Mutations in a minibinder against haloacid dehalogenase

The target was haloacid dehalogenase from Thermodesulfobacteriales.

Target sequence: MSANFKWVTFDCYGTLIDWETGILKALKPILSPLALEDKEILNLYARFESEAEKTWKPYREILKEVARKFFEYFSLKVKPEKEDVLWRSLPGWPPFPEVKEALINLKKAGFKLAIISNVDNDLLAKSIIQMGVSFDTLVTAEDARCYKPGKAIFELAEKRLKVKPEAIFHVAQSLFHDIAPAKKRSWTTCWVKRPDRDTFGATPPAEARPDFIVSNLREVITKIS

Starting binder sequence: VTPEDLKHLSPEDRDFYRTLKRLAAAEEAEFVMQAIRLIIKAFEGLPAGEVWKKFLAEVQAAQ

Co-folded model of the target and the binder:
């Protein structure tokens, strides 16, 4: 018997793309008079995003609602176009510095790569260009009409990957969106816990027992080998 | 892709098209083609989607 993983699947925002830096850069010019700590902004972001995702709509509309929730929460009087600040900033959200090299090394080792992400297809296209690496399969909430941790997006991923759960090695920063539901599906799970970031980052709190823990994407190949 | 085709794209997507056109001239066009395919899916059934399909065909032909 061998643990022959065929697919390394990735969460995108928070795992491959440094969305915390992007979110903070987009919101701080509007929120700066309030002198909020970064952690406060990201905790509210996680809450507002989860609230917005209770009803299906495209991720662009989710991000517009999140921006609007910030403005309402703090009673800010802003121009209507400021509702677009988050989704218009997303194309510029940078990858983590080690991501491109780590993905190339995984490809060289013979693994197929996939993204499973809570995003619109045209927005993900912008992030793909930022990373400069192609994936073998892309699975989005837009395709599934379902956000993680809902089951439909994971079911769609399994259909496209065409392997048994035991052949899937799922890599993600989010315990809530990714590790918990992937674990329930018997996928092997790898939690990305970056030392310079809060445990949950810009995601809701959750408890889960990942099979592996890494500090950055460079370490993934040492766990899957 | 013609100037008239580009009128179906938002100003931001016209800028993105120009970025992709420059990147596609590089020997590493695979991630560019993948990005275009995502955009085609996002604009399925719309005039903008047909522009992106036309662009993808041009990139593929240049490979």
């Amino acid at each position: 018997m061998s643990a022959n993983f065929k697919w390394v699947t990735f969460d995108c925002y928070g795992t491959l793309i440094d969305w915390e830096t992007g979110i903070l850069k987009a919101l701080k010019p509007i929120l700066s008079p309030l002198a909020l700590e970064d952690k406060e902004i990201l905790n509210l972001y996680a809450r507002f995003e989860s609230e917005a995702e209770k009803t299906w709509k495209p991720y662009r509309e989710i991000l517009k609602e999140v921006a609007r929730k910030f403005f309402e929460y703090f009673s800010l009087k802003v121009k209507p176009e400021k509702e677009d600040v988050l989704w218009r900033s997303l194309p510029g959200w940078p990858p983590f510095p080690e991501v491109k090299e780590a993905l190339i090394n995984l490809k060289k080792a013979g693994f197929k790569l996939a993204i499973i992400s809570n995003v619109d297809n045209d927005l993900l296209a912008k992030s793909i260009i930022q990373m400069g690496v192609s994936f073998d399969t892309l699975v989005t909430a837009e395709d599934a009409r379902c956000y993680k941790p809902g089951k439909a997006i994971f079911e769609l991923a399994e259909k496209r990957l065409k392997v048994k759960p035991e052949a899937i090695f799922h890599v993600a920063q989010s315990l809530f969106h990714d590790i918990a539901p992937a674990k329930k599906r018997s996928w092997t799970t790898c939690w990305v816990k970056r030392p310079d970031r809060d445990t949950f980052g810009a995601t809701p709190p959750a408890e889960a027992r990942p099979d592996f823990i890494v500090s950055n994407l460079r370490e993934v190949i040492t766990k899957i080998s | 892709v013609t100037p008239e085709d580009l009128k179906h794209l938002s100003p931001e997507d016209r800028d993105f098209y120009r970025t992709l056109k420059r990147l596609a001239a590089a020997e590493e066009a695979e991630f560019v083609m993948q990005a275009i395919r995502l955009i085609i899916k996002a604009f399925e059934g719309l005039p903008a989607g047909e522009v992106w399909k036309k662009f993808l065909a041009e990139v593929q032909a240049a490979q």

Every structure and binding outcome described here was predicted by computer, and none was measured.

The first design carried Val32Trp, in the binder's third helix. Taken on its own, this mutation was predicted to disfavor binding strongly. Valine had only grazed the target's Ile129, and the much larger tryptophan did no more. Elsewhere, the binder's Ile39 and Asp13 both came near the target's Asp122, the latter pairing two negative charges. Accommodating the ring may have disturbed the binder, but the contacts did not clearly explain so large a loss. The starting sequence remained the working design.

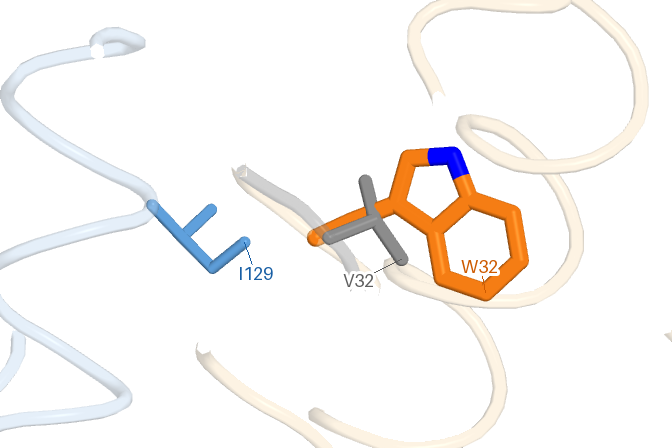
Val32Trp beside the target's Ile129, with the old side chain in gray, the new one in orange and the target in blue. Dashes in these pictures mark polar contacts in a single prediction; a bond that most other predictions lack is treated as absent in the text.

Next came Ile39Met, further along that helix. Introduced into the working design, it produced a predicted gain in binding. Isoleucine had touched only Ala125 of the target, whereas methionine lay against Asp122, Ala125 and Lys126. The binder's Phe16 also reached Ala125, although its Asp13 again approached Asp122. A longer, unbranched side chain probably followed the surface of this target helix more closely. Met39 was carried forward.

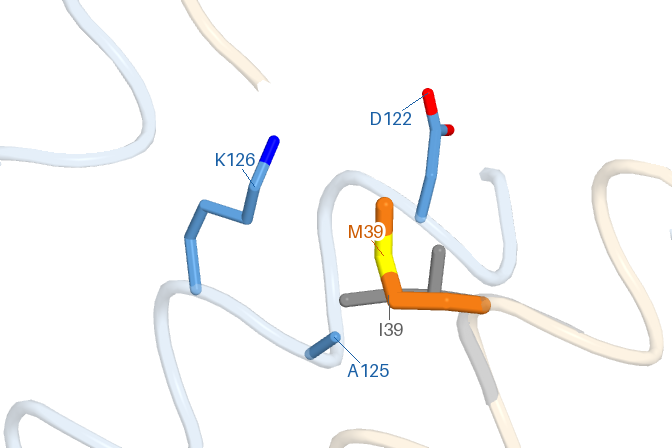
Ile39Met with the target's Asp122, Ala125 and Lys126.

The binder with Phe31Leu, near the beginning of the third helix, was predicted to outbind the working design. This position faced the place where the target helix gives way to a loop. Phenylalanine had covered Ile129, Gly132, Val133 and Ser134 there, and leucine exchanged Ser134 for Ile128 while keeping the rest. The binder's Ala35 lost touch with the target's Ala125, but a closer fit between leucine and the hydrophobic isoleucines may have outweighed that. Leu31 joined Met39 in the working design.

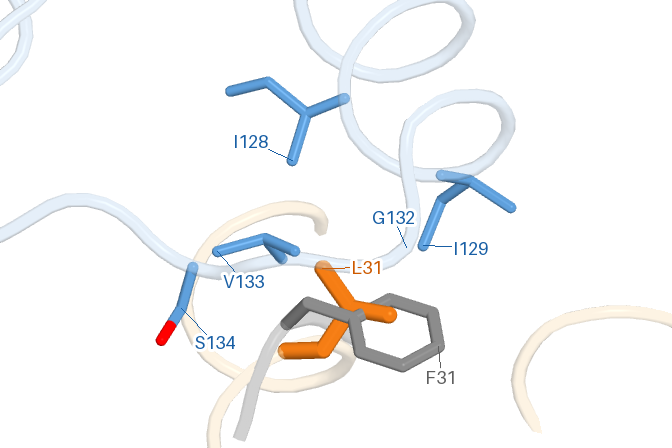
Phe31Leu with the target's Ile128, Ile129, Gly132, Val133 and Ser134.

One turn along, Gln34Tyr seemed to hurt predicted binding badly. Glutamine had rested against the target's Ser134, Phe135 and Leu138, with a hydrogen bond to the Phe135 backbone. Tyrosine kept that bond but packed against Ile128 and Ser134. Meanwhile, the binder's Leu38 came away from the target's Asn121 and Leu124, and its Met39 from Ala125. The stiff ring apparently spoiled its neighbors' packing, and Gln34 stayed.

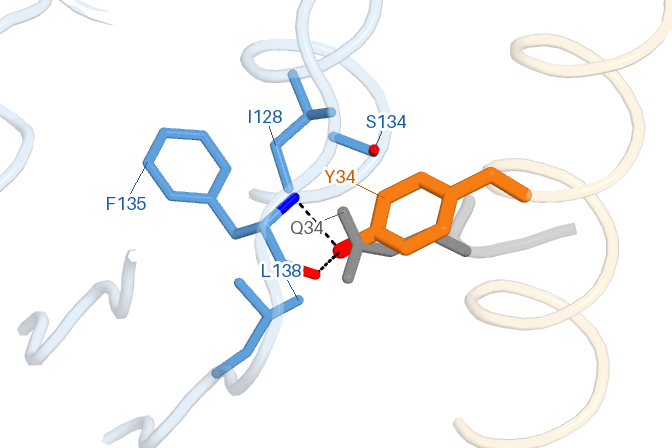
Gln34Tyr with the target's Ile128, Ser134, Phe135 and Leu138.

Taken alone, Ala42Ser, later in the third helix, appeared neutral for modelled binding. Alanine had sat against the target's Asn121 and Asp122. Serine made hydrogen bonds to both backbones and to the side chains of Asp122 and Glu142. Why no gain? Polar groups must give up bonds with water to pair with each other, so the exchange may simply have broken even. The working design kept alanine.

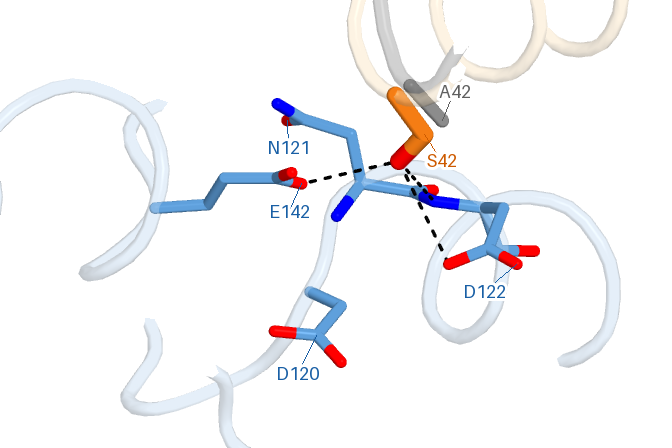
Ala42Ser with the target's Asp120, Asn121, Asp122 and Glu142.

Placed in the second helix of the working design, Asp13Lys produced a loss in predicted binding. Aspartate had formed a salt bridge with the target's Lys126, and lysine formed one with Asp122 instead. The binder's Glu12 switched its own bridge from the target's Arg88 to Lys126, and the binder's Met39 lost its contact with that lysine. Reversing one charge thus rearranged several pairings, which probably cost more than the new bridge returned. Asp13 was retained.

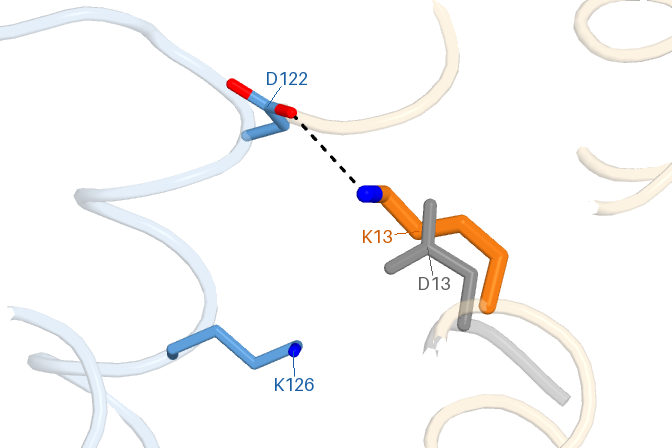
Asp13Lys with the target's Asp122 and Lys126.

The design with Glu30Leu, early in the third helix, was predicted to underperform the working design. Glutamate had leaned on Ser134 in the target's loop, and leucine hardly reached it. A polar side chain likely suited this spot beside a serine better than a hydrophobic one with little to bury itself against. The mutation was dropped.

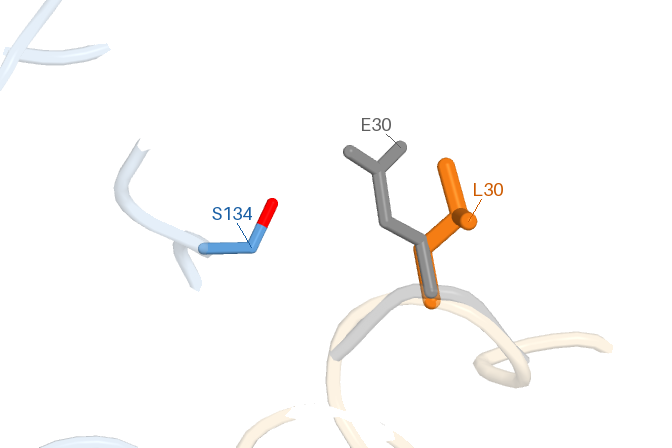
Glu30Leu with the target's Ser134.

For Leu38Phe, in the middle of the third helix, the prediction was a large loss of binding. Leucine had nestled among the target's Asn121, Leu124, Ala125 and Leu138, between a helix and a strand. Phenylalanine kept Asn121 and Leu138 and reached Thr140, but left Leu124 and Ala125. The binder's Met39 and Ala42 also parted from the target's Lys126 and Asn121, respectively. Leucine and phenylalanine are both hydrophobic, so the likely problem was shape, with the broad ring unable to sit where leucine had. Leu38 stayed.

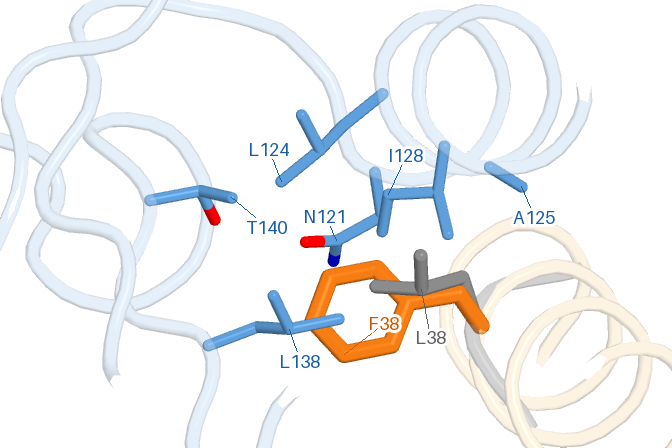
Leu38Phe with the target's Asn121, Leu124, Ala125, Ile128, Leu138 and Thr140.

On its own, Gln34Met appeared to leave predicted binding about where it was. Methionine gave up glutamine's hydrogen bond to the target's Phe135 backbone, but preserved the packing against Ser134, Phe135 and Leu138 and added Ile128. Recall that tyrosine had kept the bond and fared much worse. Together, these designs suggested that a flexible side chain fitting this surface mattered more than the bond itself. The working design was unchanged.

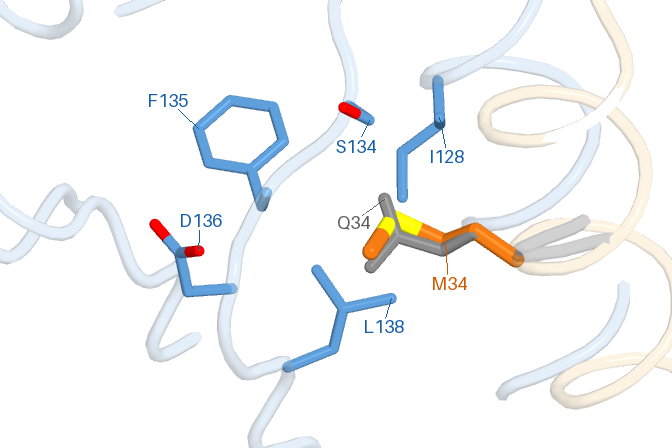
Gln34Met with the target's Ile128, Ser134, Phe135, Asp136 and Leu138.

Introduced late in the third helix, Phe43Gly produced essentially no change in computed binding. Phenylalanine had only brushed the target's Asp122, and glycine made no lasting contact. Since the entire side chain could go, it presumably contributed little to the interface. With nothing gained, Phe43 remained.

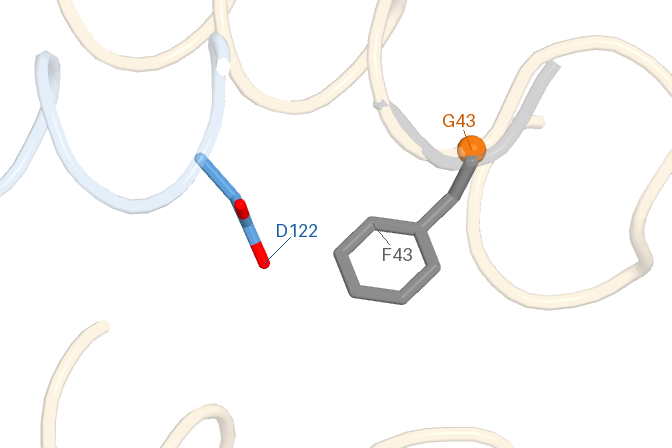
Phe43Gly with the target's Asp122.

At the same position, the binder with Phe43Tyr roughly matched the working design in predicted binding. The added hydroxyl turned a glancing contact with the target's Asp122 into a hydrogen bond. As with serine at position 42, bonding to this aspartate brought no evident benefit, perhaps because water served it equally well. Tyrosine was not adopted.

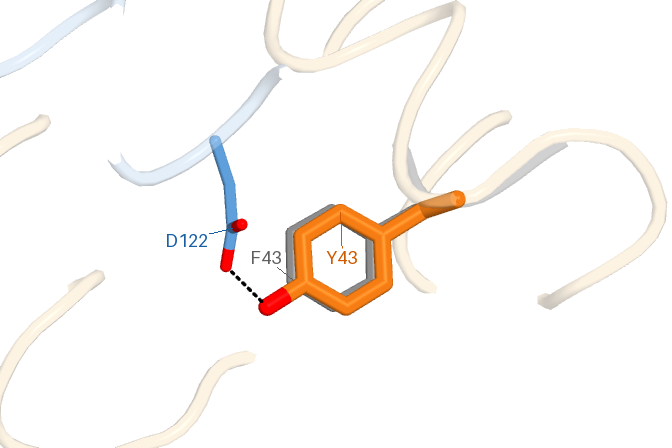
Phe43Tyr with the target's Asp122.

Back in the second helix, Leu20Arg seemed to hurt binding in the prediction. Both side chains lay against the target's Ile129, but the surroundings shifted. The binder's Ala35 gained contact with the target's Ala125 and Ile128, while Leu23 of the binder lost Ile129 and Leu31 lost Val133. A long, charged side chain was probably a poor fit in the hydrophobic cluster around Ile129. Leu20 was kept.

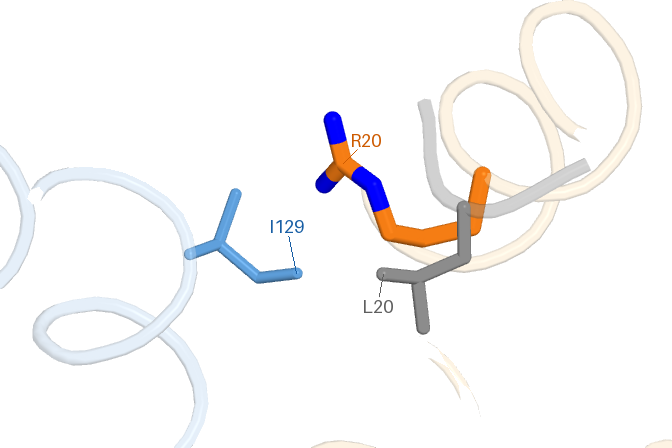
Leu20Arg with the target's Ile129.

By itself, Arg22Glu, also in the second helix, was predicted to be about neutral for binding. Neither arginine nor glutamate made a persistent contact with the target. Unlike the charge reversal at position 13, this one had no salt bridge across the interface to disturb, which likely explained the tolerance. It was not carried forward.

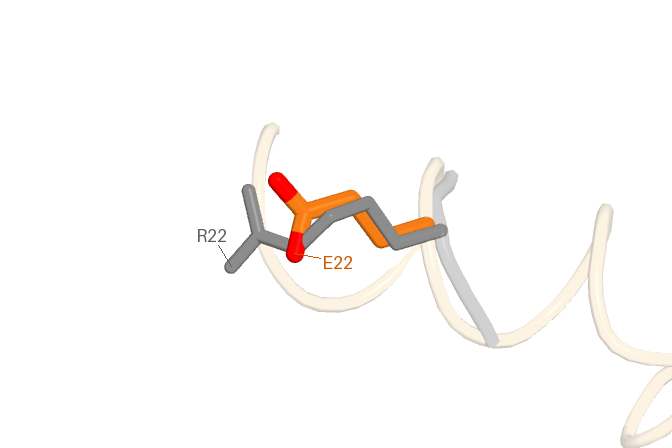
Arg22Glu on the binder, with no target residue near enough to be drawn.

Put into the working design's second helix, Phe16Val lowered predicted binding. The phenylalanine ring had spanned Ala125, Lys126 and Ile129 on the target helix, and valine reached only Lys126. The binder's Leu23 and Leu31 also both lost the target's Ile129, and Leu31 lost Val133. Valine was apparently too short to cover this surface and support the packing nearby, so Phe16 stayed.

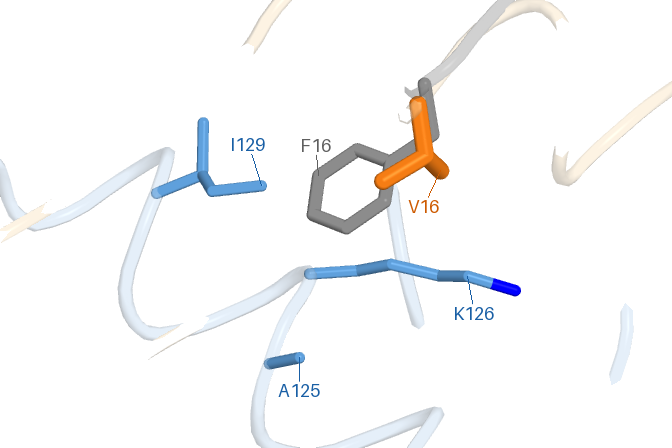
Phe16Val with the target's Ala125, Lys126 and Ile129.

The binder with Phe16Tyr also fell short of the working design in modelled binding. Tyrosine preserved the ring's contacts with the target's Ala125, Lys126 and Ile129 and added a hydrogen bond to the Ala125 backbone, while the binder's Leu31 slipped off the target's Val133. The contacts alone did little to explain the result, though burying a hydroxyl may have cost more than its bond repaid. Phenylalanine was again retained.

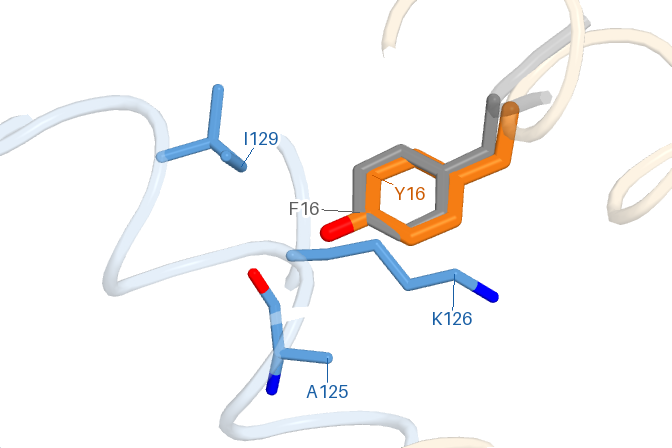
Phe16Tyr with the target's Ala125, Lys126 and Ile129.

In the third helix, Lys41Leu seemed not to matter for predicted binding. Lysine had rested on the target's Asn121 and formed a salt bridge with Asp143, but it had also sat near the positive charge of the target's Arg160. Leucine kept only the contact with Asn121. An attraction and a repulsion disappeared together, and the two effects may have roughly cancelled. The working design kept Lys41.

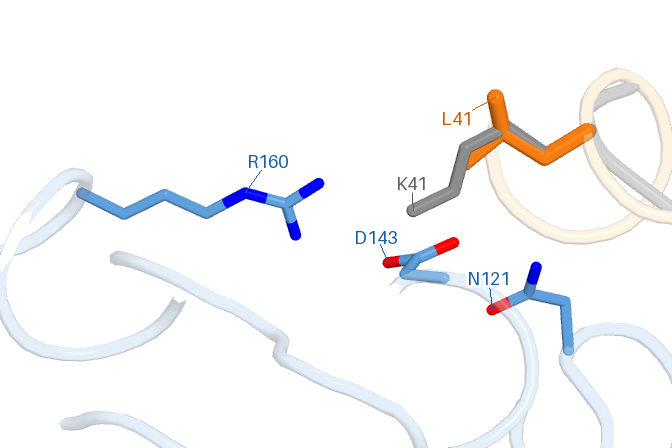
Lys41Leu with the target's Asn121, Asp143 and Arg160.

Taken on its own, Phe16Glu, back in the second helix, was predicted to weaken binding severely. Glutamate touched the target's Lys126 without forming a salt bridge and let go of Ala125 and Ile129, and the binder's Met39 lost its hold on Lys126. The nearby positive charge apparently could not make up for the missing ring. Together with valine and tyrosine, this pointed to a preference for a large, wholly nonpolar side chain. The mutation was set aside.

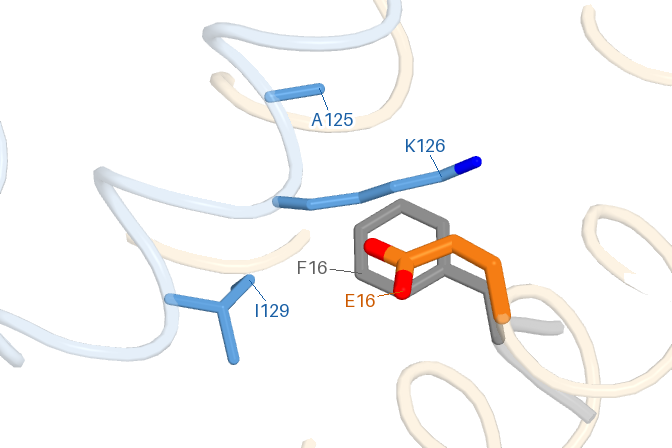
Phe16Glu with the target's Ala125, Lys126 and Ile129.

The best design overall was therefore the starting binder with Ile39Met and Phe31Leu. It was predicted to bind far better than the start, and its interface was modelled with confidence.

Final binder sequence: VTPEDLKHLSPEDRDFYRTLKRLAAAEEAELVMQAIRLMIKAFEGLPAGEVWKKFLAEVQAAQ

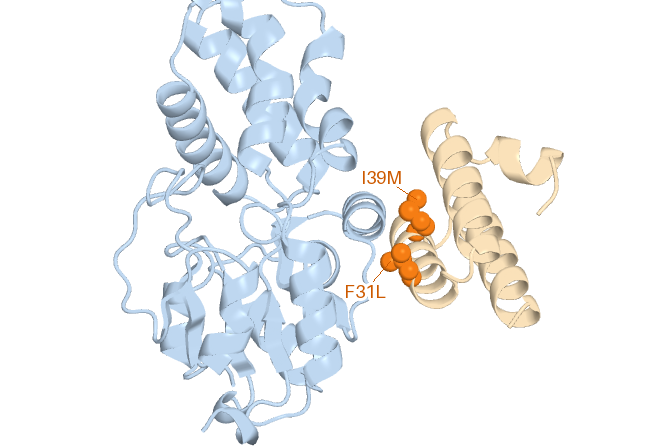
The whole final complex, with the target in pale blue, the binder in pale orange and the binder's Leu31 and Met39 side chains as orange spheres.

So what did this target want from a binder? The predictions favored well-fitted nonpolar side chains along the target helix from Asn121 to Ile129 and the loop and strand that follow. On the binder's third helix, that meant leucine over phenylalanine at both 31 and 38, a long, unbranched methionine at 39, and a flexible glutamine or methionine at 34. On its second helix, it meant a plain phenylalanine ring at 16 and a hydrophobic leucine at 20, both against the target's Ile129.

Around that core, the predictions favored keeping the binder's Asp13 paired with the target's Lys126, its Glu12 with Arg88, and its Glu30 beside Ser134. Binder positions 22, 41, 42 and 43 tolerated the mutations tried, and extra hydrogen bonds brought no predicted gain. The changes to avoid were, above all, bulky rings at 32, 34 and 38 and a negative charge at 16, followed by a small or hydroxyl-bearing side chain at 16, a positive charge at 13 or 20, and leucine at 30.